# Designing a nanobody against a Micrococcales SH3 domain-containing protein

The target is an SH3 domain-containing protein from Micrococcales, possibly a single domain of it: MAIEQVPLREQAHSLGPAQYGTPVHQAAEPLPVSAWIHTRTGHHHVVGVAVAWTSKAARIRYTDDHGREGYAWVWANAVTRR

The starting nanobody, numbered sequentially along its chain: QVQLQESGGGLVQAGGSLRLSCAASGTIVSKNIMGWYRQAPGKQREWVAGILPSGITNYADFVKGRFTISRDNAKNTVFLQMNSLKPEDTAVYYCNRERGIFEDNPAPWGKGTQVTVSS

Co-folded model of the target and the binder:
Amino acid sequence: MAIEQVPLREQAHSLGPAQYGTPVHQAAEPLPVSAWIHTRTGHHHVVGVAVAWTSKAARIRYTDDHGREGYAWVWANAVTRR
Amino acid sequence: QVQLQESGGGLVQAGGSLRLSCAASGTIVSKNIMGWYRQAPGKQREWVAGILPSGITNYADFVKGRFTISRDNAKNTVFLQMNSLKPEDTAVYYCNRERGIFEDNPAPWGKGTQVTVSS
């Protein structure tokens, strides 16, 4: 069963490689988190998992208000472990 | 050894204002997500407002437009300005540092500060 994906124009703004840096550590198991993301409609608190991280950032797989799946790199200091 | 000390609560008439303060030690408020929470008798603690290291703020719907979270980084202190208070806002108010992605343990809760709004 496929999970609907967040459309491009509604996706969270994501950090690029120059911002999130190296080394990138892939999560052995997704880490439950909540995070603040930025979309075209403002800042939103979302629930999800961290799937990768660096010393300063994390890649979040989140579910939006419509049950759709999205991804974004966000600063670690915008992420809370659940 | 994170310590959080809330103050500024009290008894106020509906429509009035209060400013809460949260002095922090053992953590740097400007480098962490900081939040205000409240707990009324017989209810679960609920999130009220948050401020990110970037300075971005957000609010629960039930307080939007009435409350403002802010901080003074030099004093390592977070504030909650509460205007247009309603009897429904009566609760013990707490601040807390949210658990970061690299933190092994949540920050302990302080004692809180009582806010009582009379009709």

Every structure and verdict on binding here comes from a computed prediction of the interface, not from measurement.

## CDR2 beside target His43 and Trp36

Q: Binder Ile56 rests against target His43. What does Ile56Ser do?

A: Predicted affinity falls compared with the starting design. No reliable pose emerges, but small, polar serine probably covers the histidine ring less well than isoleucine.

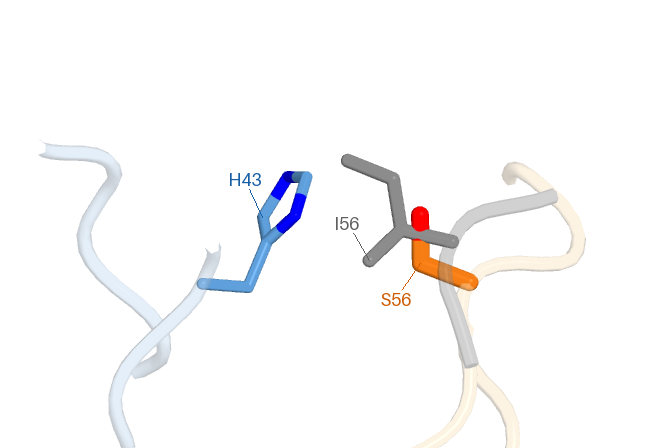
Ile56Ser beside target His43, with the old side chain gray, the new one orange and the target blue. These views use one predicted model apiece and draw its polar contacts as dashes; only those that persist from model to model count as bonds in the text.

Q: Binder Leu52 touches target Trp36 and Ala78. How does Leu52Ser fare?

A: It is strongly disfavored by the calculation, which cannot place the binder with confidence. Both target side chains are hydrophobic, so serine likely removes useful nonpolar contact.

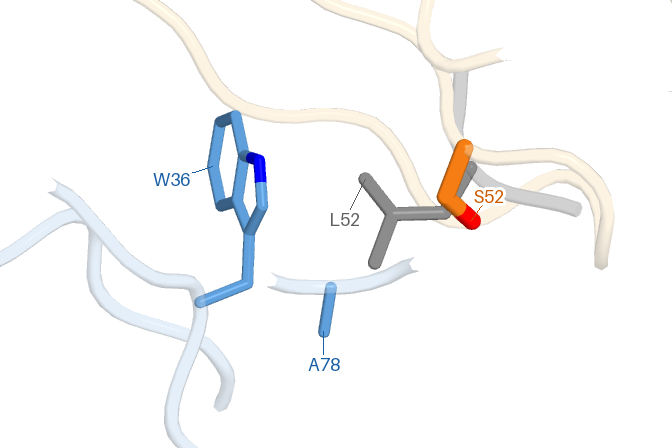
Leu52Ser with target Trp36 and Ala78.

## CDR3 along target Thr80 and Arg81

Q: Binder Arg99 lies against target Arg81, their backbones hydrogen-bonded and their positive charges close. What follows from Arg99Trp?

A: The variant is a much poorer predicted binder, with no dependable pose. Tryptophan removes the like charge, but may be too bulky here.

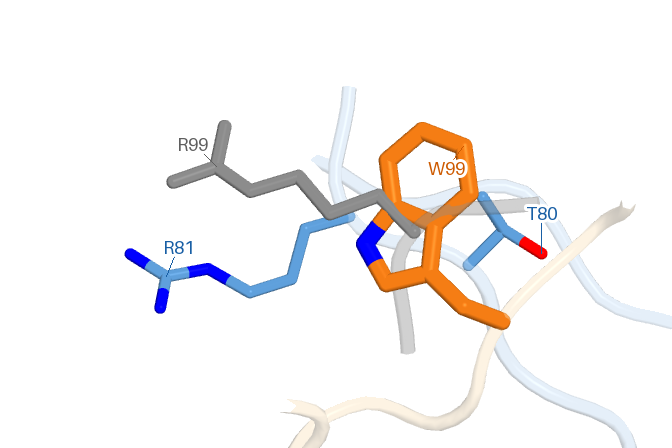
Arg99Trp with target Thr80 and Arg81.

Q: What if Arg99Asn replaces that same neighbor of target Arg81?

A: The predicted effect is negative, and the new contacts are uncertain. Asparagine is also neutral, but perhaps too short to lie along the target arginine.

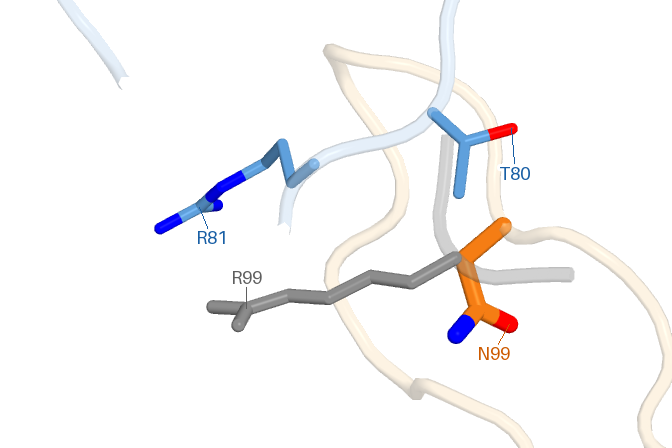
Arg99Asn with target Thr80 and Arg81.

Q: How does Arg99Gln fare opposite target Arg81?

A: Predicted affinity rises sharply, making this the best design so far. Gln99 keeps both the backbone hydrogen bond and the packing with target Arg81. It plausibly relieves repulsion while remaining long and slender, since neutrality alone is not enough for tryptophan or asparagine.

Other contacts adjust. Binder Ile33 trades target Asn77 for Thr80, binder Asn58 reaches target His45, and binder Leu52 and Pro53 let go of target Ala78 and Asn77, respectively. Arg99Gln is carried forward.

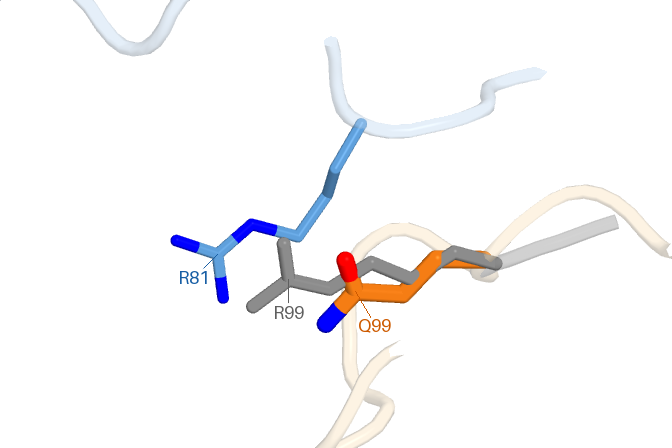
Arg99Gln with target Arg81.

Q: In the Arg99Gln design, binder Glu103 only grazes target Arg81. What does Glu103Thr do?

A: The predicted effect is strongly negative, and no reliable pose is found. So light a contact does not explain the loss. Glutamate might attract the arginine from a distance or help shape CDR3.

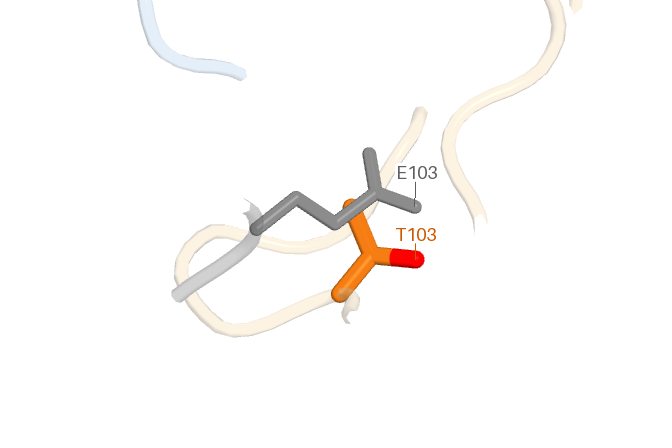
Glu103Thr, with no target residue near enough to draw.

Q: Binder Glu98 leans on target Thr80. What happens with Glu98Pro?

A: Predicted affinity falls steeply. The binder shifts position, and Pro98 meets target Trp36 and Ala78 instead. Proline restricts the backbone and lacks an amide hydrogen, so it may distort the stretch that pairs with the target strand.

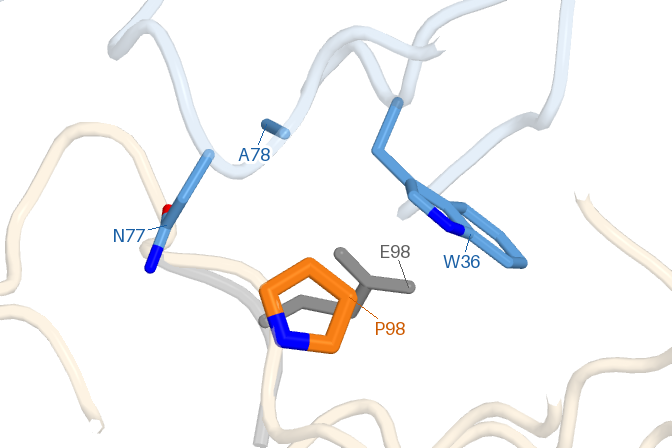
Glu98Pro with target Trp36, Asn77 and Ala78, the old binder laid onto the new pose.

## CDR3 around target Ala76

Q: Binder Ile101 sits among target Leu31, Ala76 and Val79. What is the effect of Ile101Tyr?

A: The mutation is heavily disfavored by the calculation. The pose is uncertain, so the cause is a guess: these nonpolar surroundings may offer the tyrosine hydroxyl no hydrogen-bond partner.

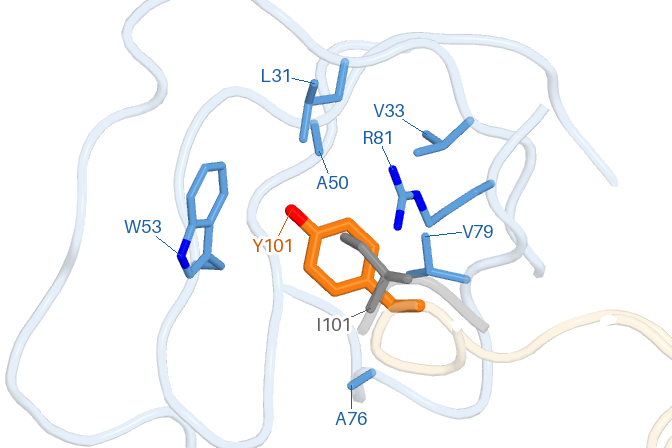
Ile101Tyr with target Leu31, Val33, Ala50, Trp53, Ala76, Val79 and Arg81.

Q: Binder Phe102 contacts target Trp53, Ser55 and Ala76. How does Phe102Met compare?

A: It is a far poorer predicted binder than the best design so far and cannot be placed reliably. Methionine is hydrophobic too, but its flexible chain probably cannot stand in for a flat, rigid ring.

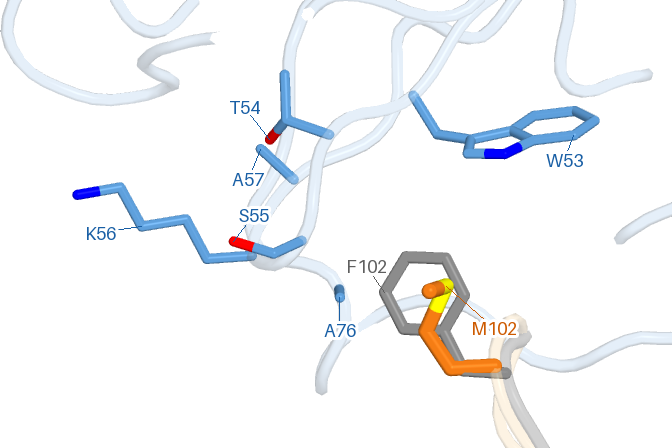
Phe102Met with target Trp53 through Ala57, and Ala76.

## CDR2 across target Trp36, His43 and His45

Q: Binder Ile56 now touches target Trp36 as well as His43. What does Ile56Asp do?

A: Predicted affinity falls a long way, and the binding geometry is unresolved. Holding a carboxylate against these rings would likely cost it favorable contact with water. Together with Ile56Ser, this suggests a need for nonpolar bulk.

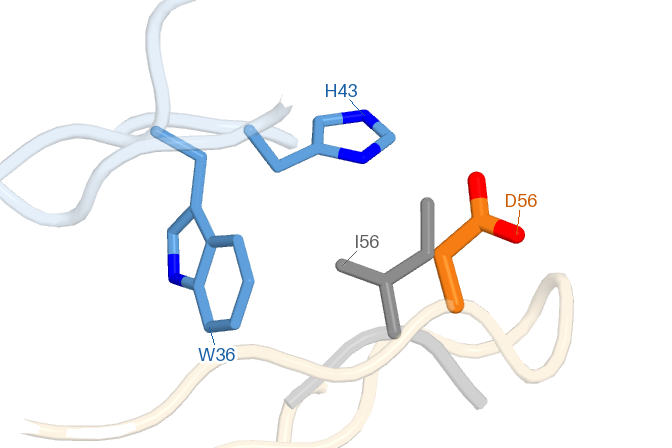
Ile56Asp with target Trp36 and His43.

Q: Binder Asn58 touches target Trp36 and His45 and hydrogen-bonds to the backbone of target His43. What follows from Asn58Ala?

A: The mutation is favored by the calculation, and Asn58Ala + Arg99Gln becomes the best design so far. Binder Ala58 keeps only the contact with target Trp36, so the contacts alone do not explain the gain. Perhaps the hydrogen bond does not repay the cost of drawing a polar amide out of water.

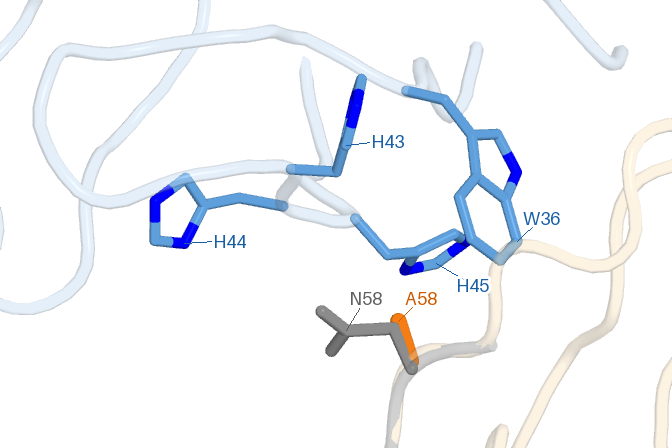
Asn58Ala with target Trp36, His43, His44 and His45.

## CDR3 near target Trp53

Q: With Asn58Ala in place, binder Phe102 still meets target Trp53, Ser55 and Ala76. How does Phe102Met fare in this background?

A: The predicted effect is again strongly negative, with no trustworthy pose. The repeat supports the idea that the ring matters.

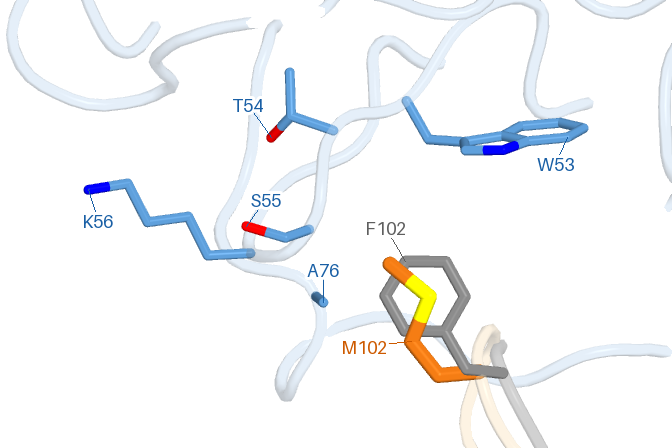
Phe102Met with target Trp53 through Lys56, and Ala76.

Q: Phe102Tyr adds a hydroxyl to the ring that touches target Trp53, Ser55 and Ala76. What is the result?

A: This variant is a much poorer predicted binder. Tyr102 keeps target Ser55 and Ala76 and hydrogen-bonds to the backbone of target Thr54, but loses Trp53. Accommodating the hydroxyl may pull the ring out of its preferred seat, at a cost the new bond cannot cover.

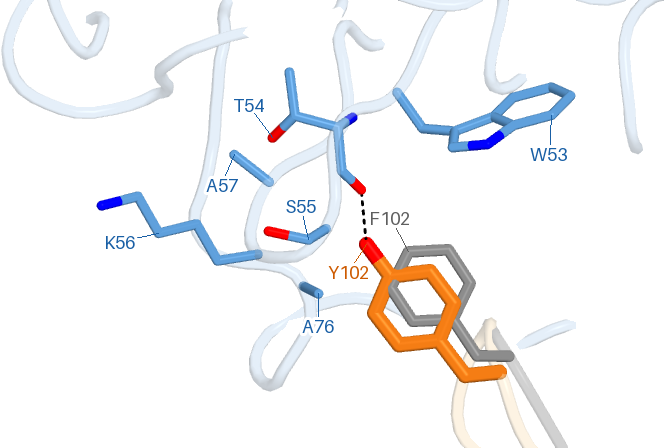
Phe102Tyr with target Trp53 through Ala57, and Ala76.

Q: Binder Ile101 contacts target Leu31, Ala76 and Val79, and now shares a backbone hydrogen bond with that valine. What does Ile101Phe do?

A: Predicted affinity rises, so Asn58Ala + Arg99Gln + Ile101Phe is the best design so far. Phe101 leaves target Leu31, retains the Ala76 and Val79 interactions, and reaches target Val33, Ala50, Trp53 and Ala58. It also gains a backbone hydrogen bond to target Arg81, while binder Phe102 loses touch with target Trp53.

The ring appears to fill a hydrophobic pocket more completely. That points to the hydroxyl, more than size, as tyrosine's problem, although the tyrosine variant also lacks Asn58Ala.

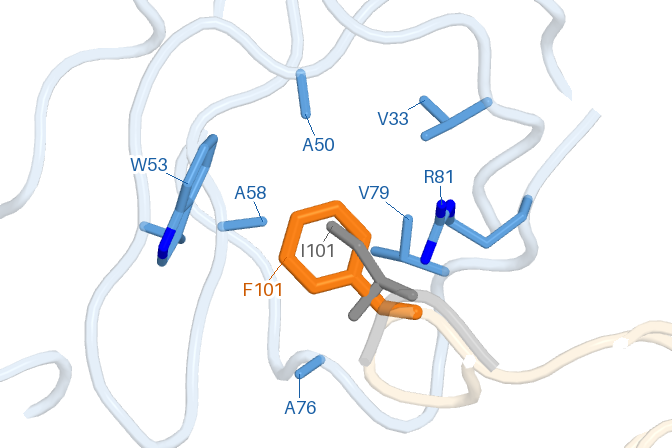
Ile101Phe with target Val33, Ala50, Trp53, Ala58, Ala76, Val79 and Arg81.

## CDR1 and CDR2 around target Trp36

Q: Binder Ile33, in CDR1, lies against target Trp36, Ala78 and Thr80. What happens with Ile33Leu?

A: The mutation is disfavored by the calculation. Leu33 holds on to target Trp36 and Thr80 but misses Ala78. The two side chains are the same size, so the position of the branch probably matters.

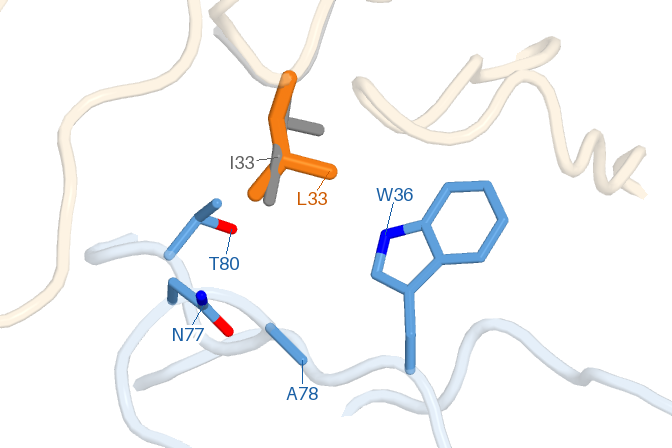
Ile33Leu with target Trp36, Asn77, Ala78 and Thr80.

Q: What does Ile33Ser do at the same patch of target Trp36, Ala78 and Thr80?

A: Predicted affinity falls sharply. Ser33 makes no lasting target contact, and binder Phe101 loses both its contact with target Ala76 and its hydrogen bond to target Arg81. Binder Glu98 gains a hydrogen bond to target Thr80, and binder Asp104 a salt bridge with target Arg81, but these apparently cannot replace the lost packing.

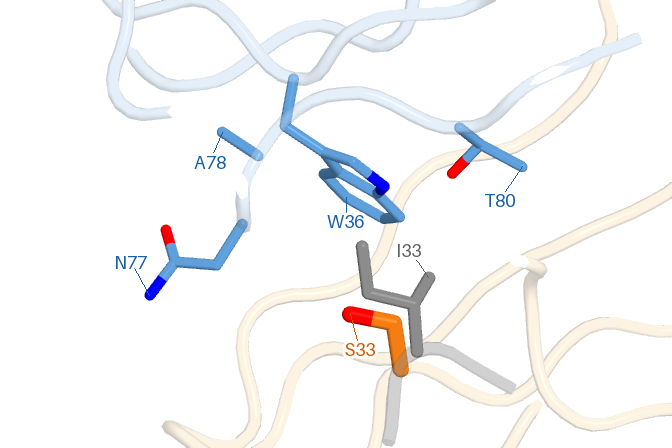
Ile33Ser with target Trp36, Asn77, Ala78 and Thr80.

Q: Binder Leu52 now rests only on target Trp36. How does Leu52Val compare?

A: Predicted affinity is about the same, and leucine stays. Val52 also touches target Trp36. Given the earlier serine result, nonpolar character seems more important here than exact shape.

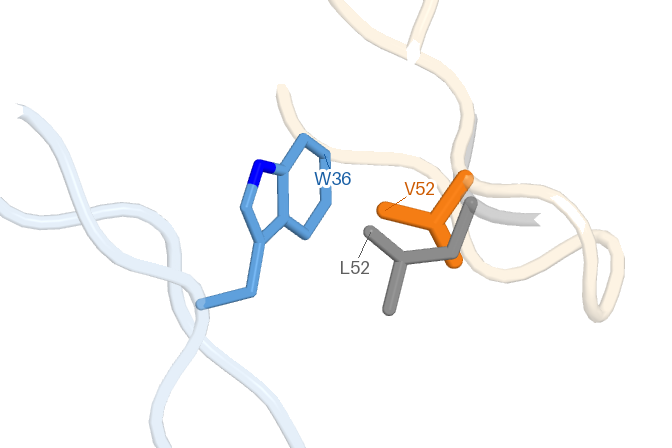
Leu52Val with target Trp36.

Q: Ile33Thr puts another beta-branched residue where isoleucine meets target Trp36, Ala78 and Thr80. What is the effect?

A: The predicted effect is negative, though less so than with serine. Thr33 keeps only target Trp36, and binder Phe101 again loses target Ala76 and the hydrogen bond to target Arg81. Threonine's methyl group probably preserves part of the packing that isoleucine supplies.

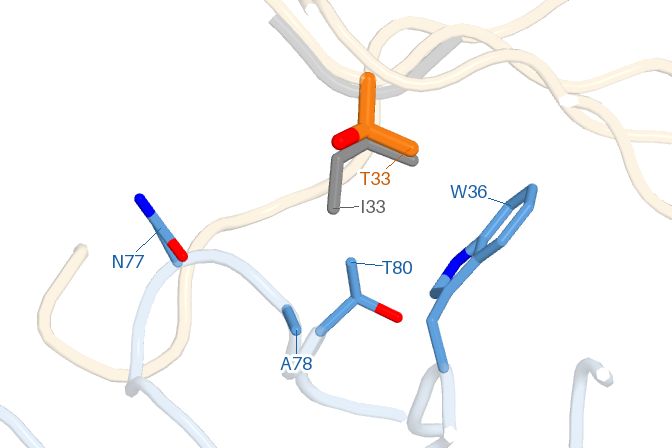
Ile33Thr with target Trp36, Asn77, Ala78 and Thr80.

## The whole interface

The best design overall is Asn58Ala + Arg99Gln + Ile101Phe, a far better predicted binder than the start, with a confidently modelled interface.

Its sequence: QVQLQESGGGLVQAGGSLRLSCAASGTIVSKNIMGWYRQAPGKQREWVAGILPSGITAYADFVKGRFTISRDNAKNTVFLQMNSLKPEDTAVYYCNREQGFFEDNPAPWGKGTQVTVSS

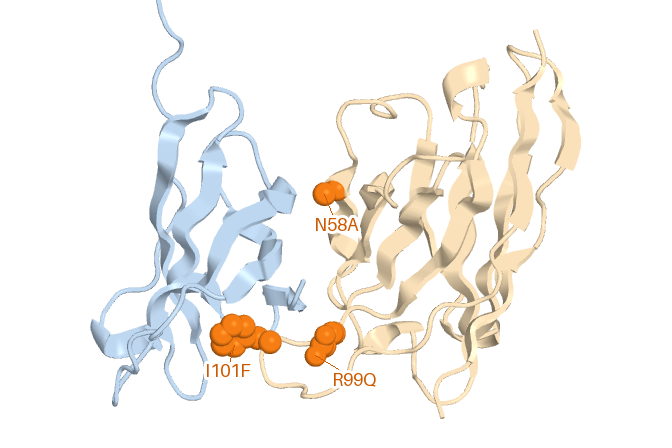
The final complex, with the target pale blue, the binder pale orange and the side chains that differ from the start as orange spheres.

## What this target wants from a binder

In CDR3, the predictions favor backbone pairing with target Val79 and Arg81, supported by phenylalanines at binder positions 101 and 102. The first fills the hydrophobic pocket around target Val33, Trp53 and Val79, and the second covers target Ser55 and Ala76. Opposite target Arg81, glutamine is the preferred residue among those tried at binder position 99. Binder Glu98 and Glu103 are worth keeping, though each is tested against only one alternative.

Around target Trp36, the predictions favor nonpolar binder side chains: isoleucine at 33 and 56, leucine or valine at 52, and alanine at 58.

They disfavor small polar residues at binder positions 33, 52 and 56, leucine at 33, proline at 98, tryptophan or asparagine at 99, tyrosine at 101 or 102, methionine at 102 and threonine at 103. On this surface, they generally favor well-fitted nonpolar contact over an extra side-chain hydrogen bond.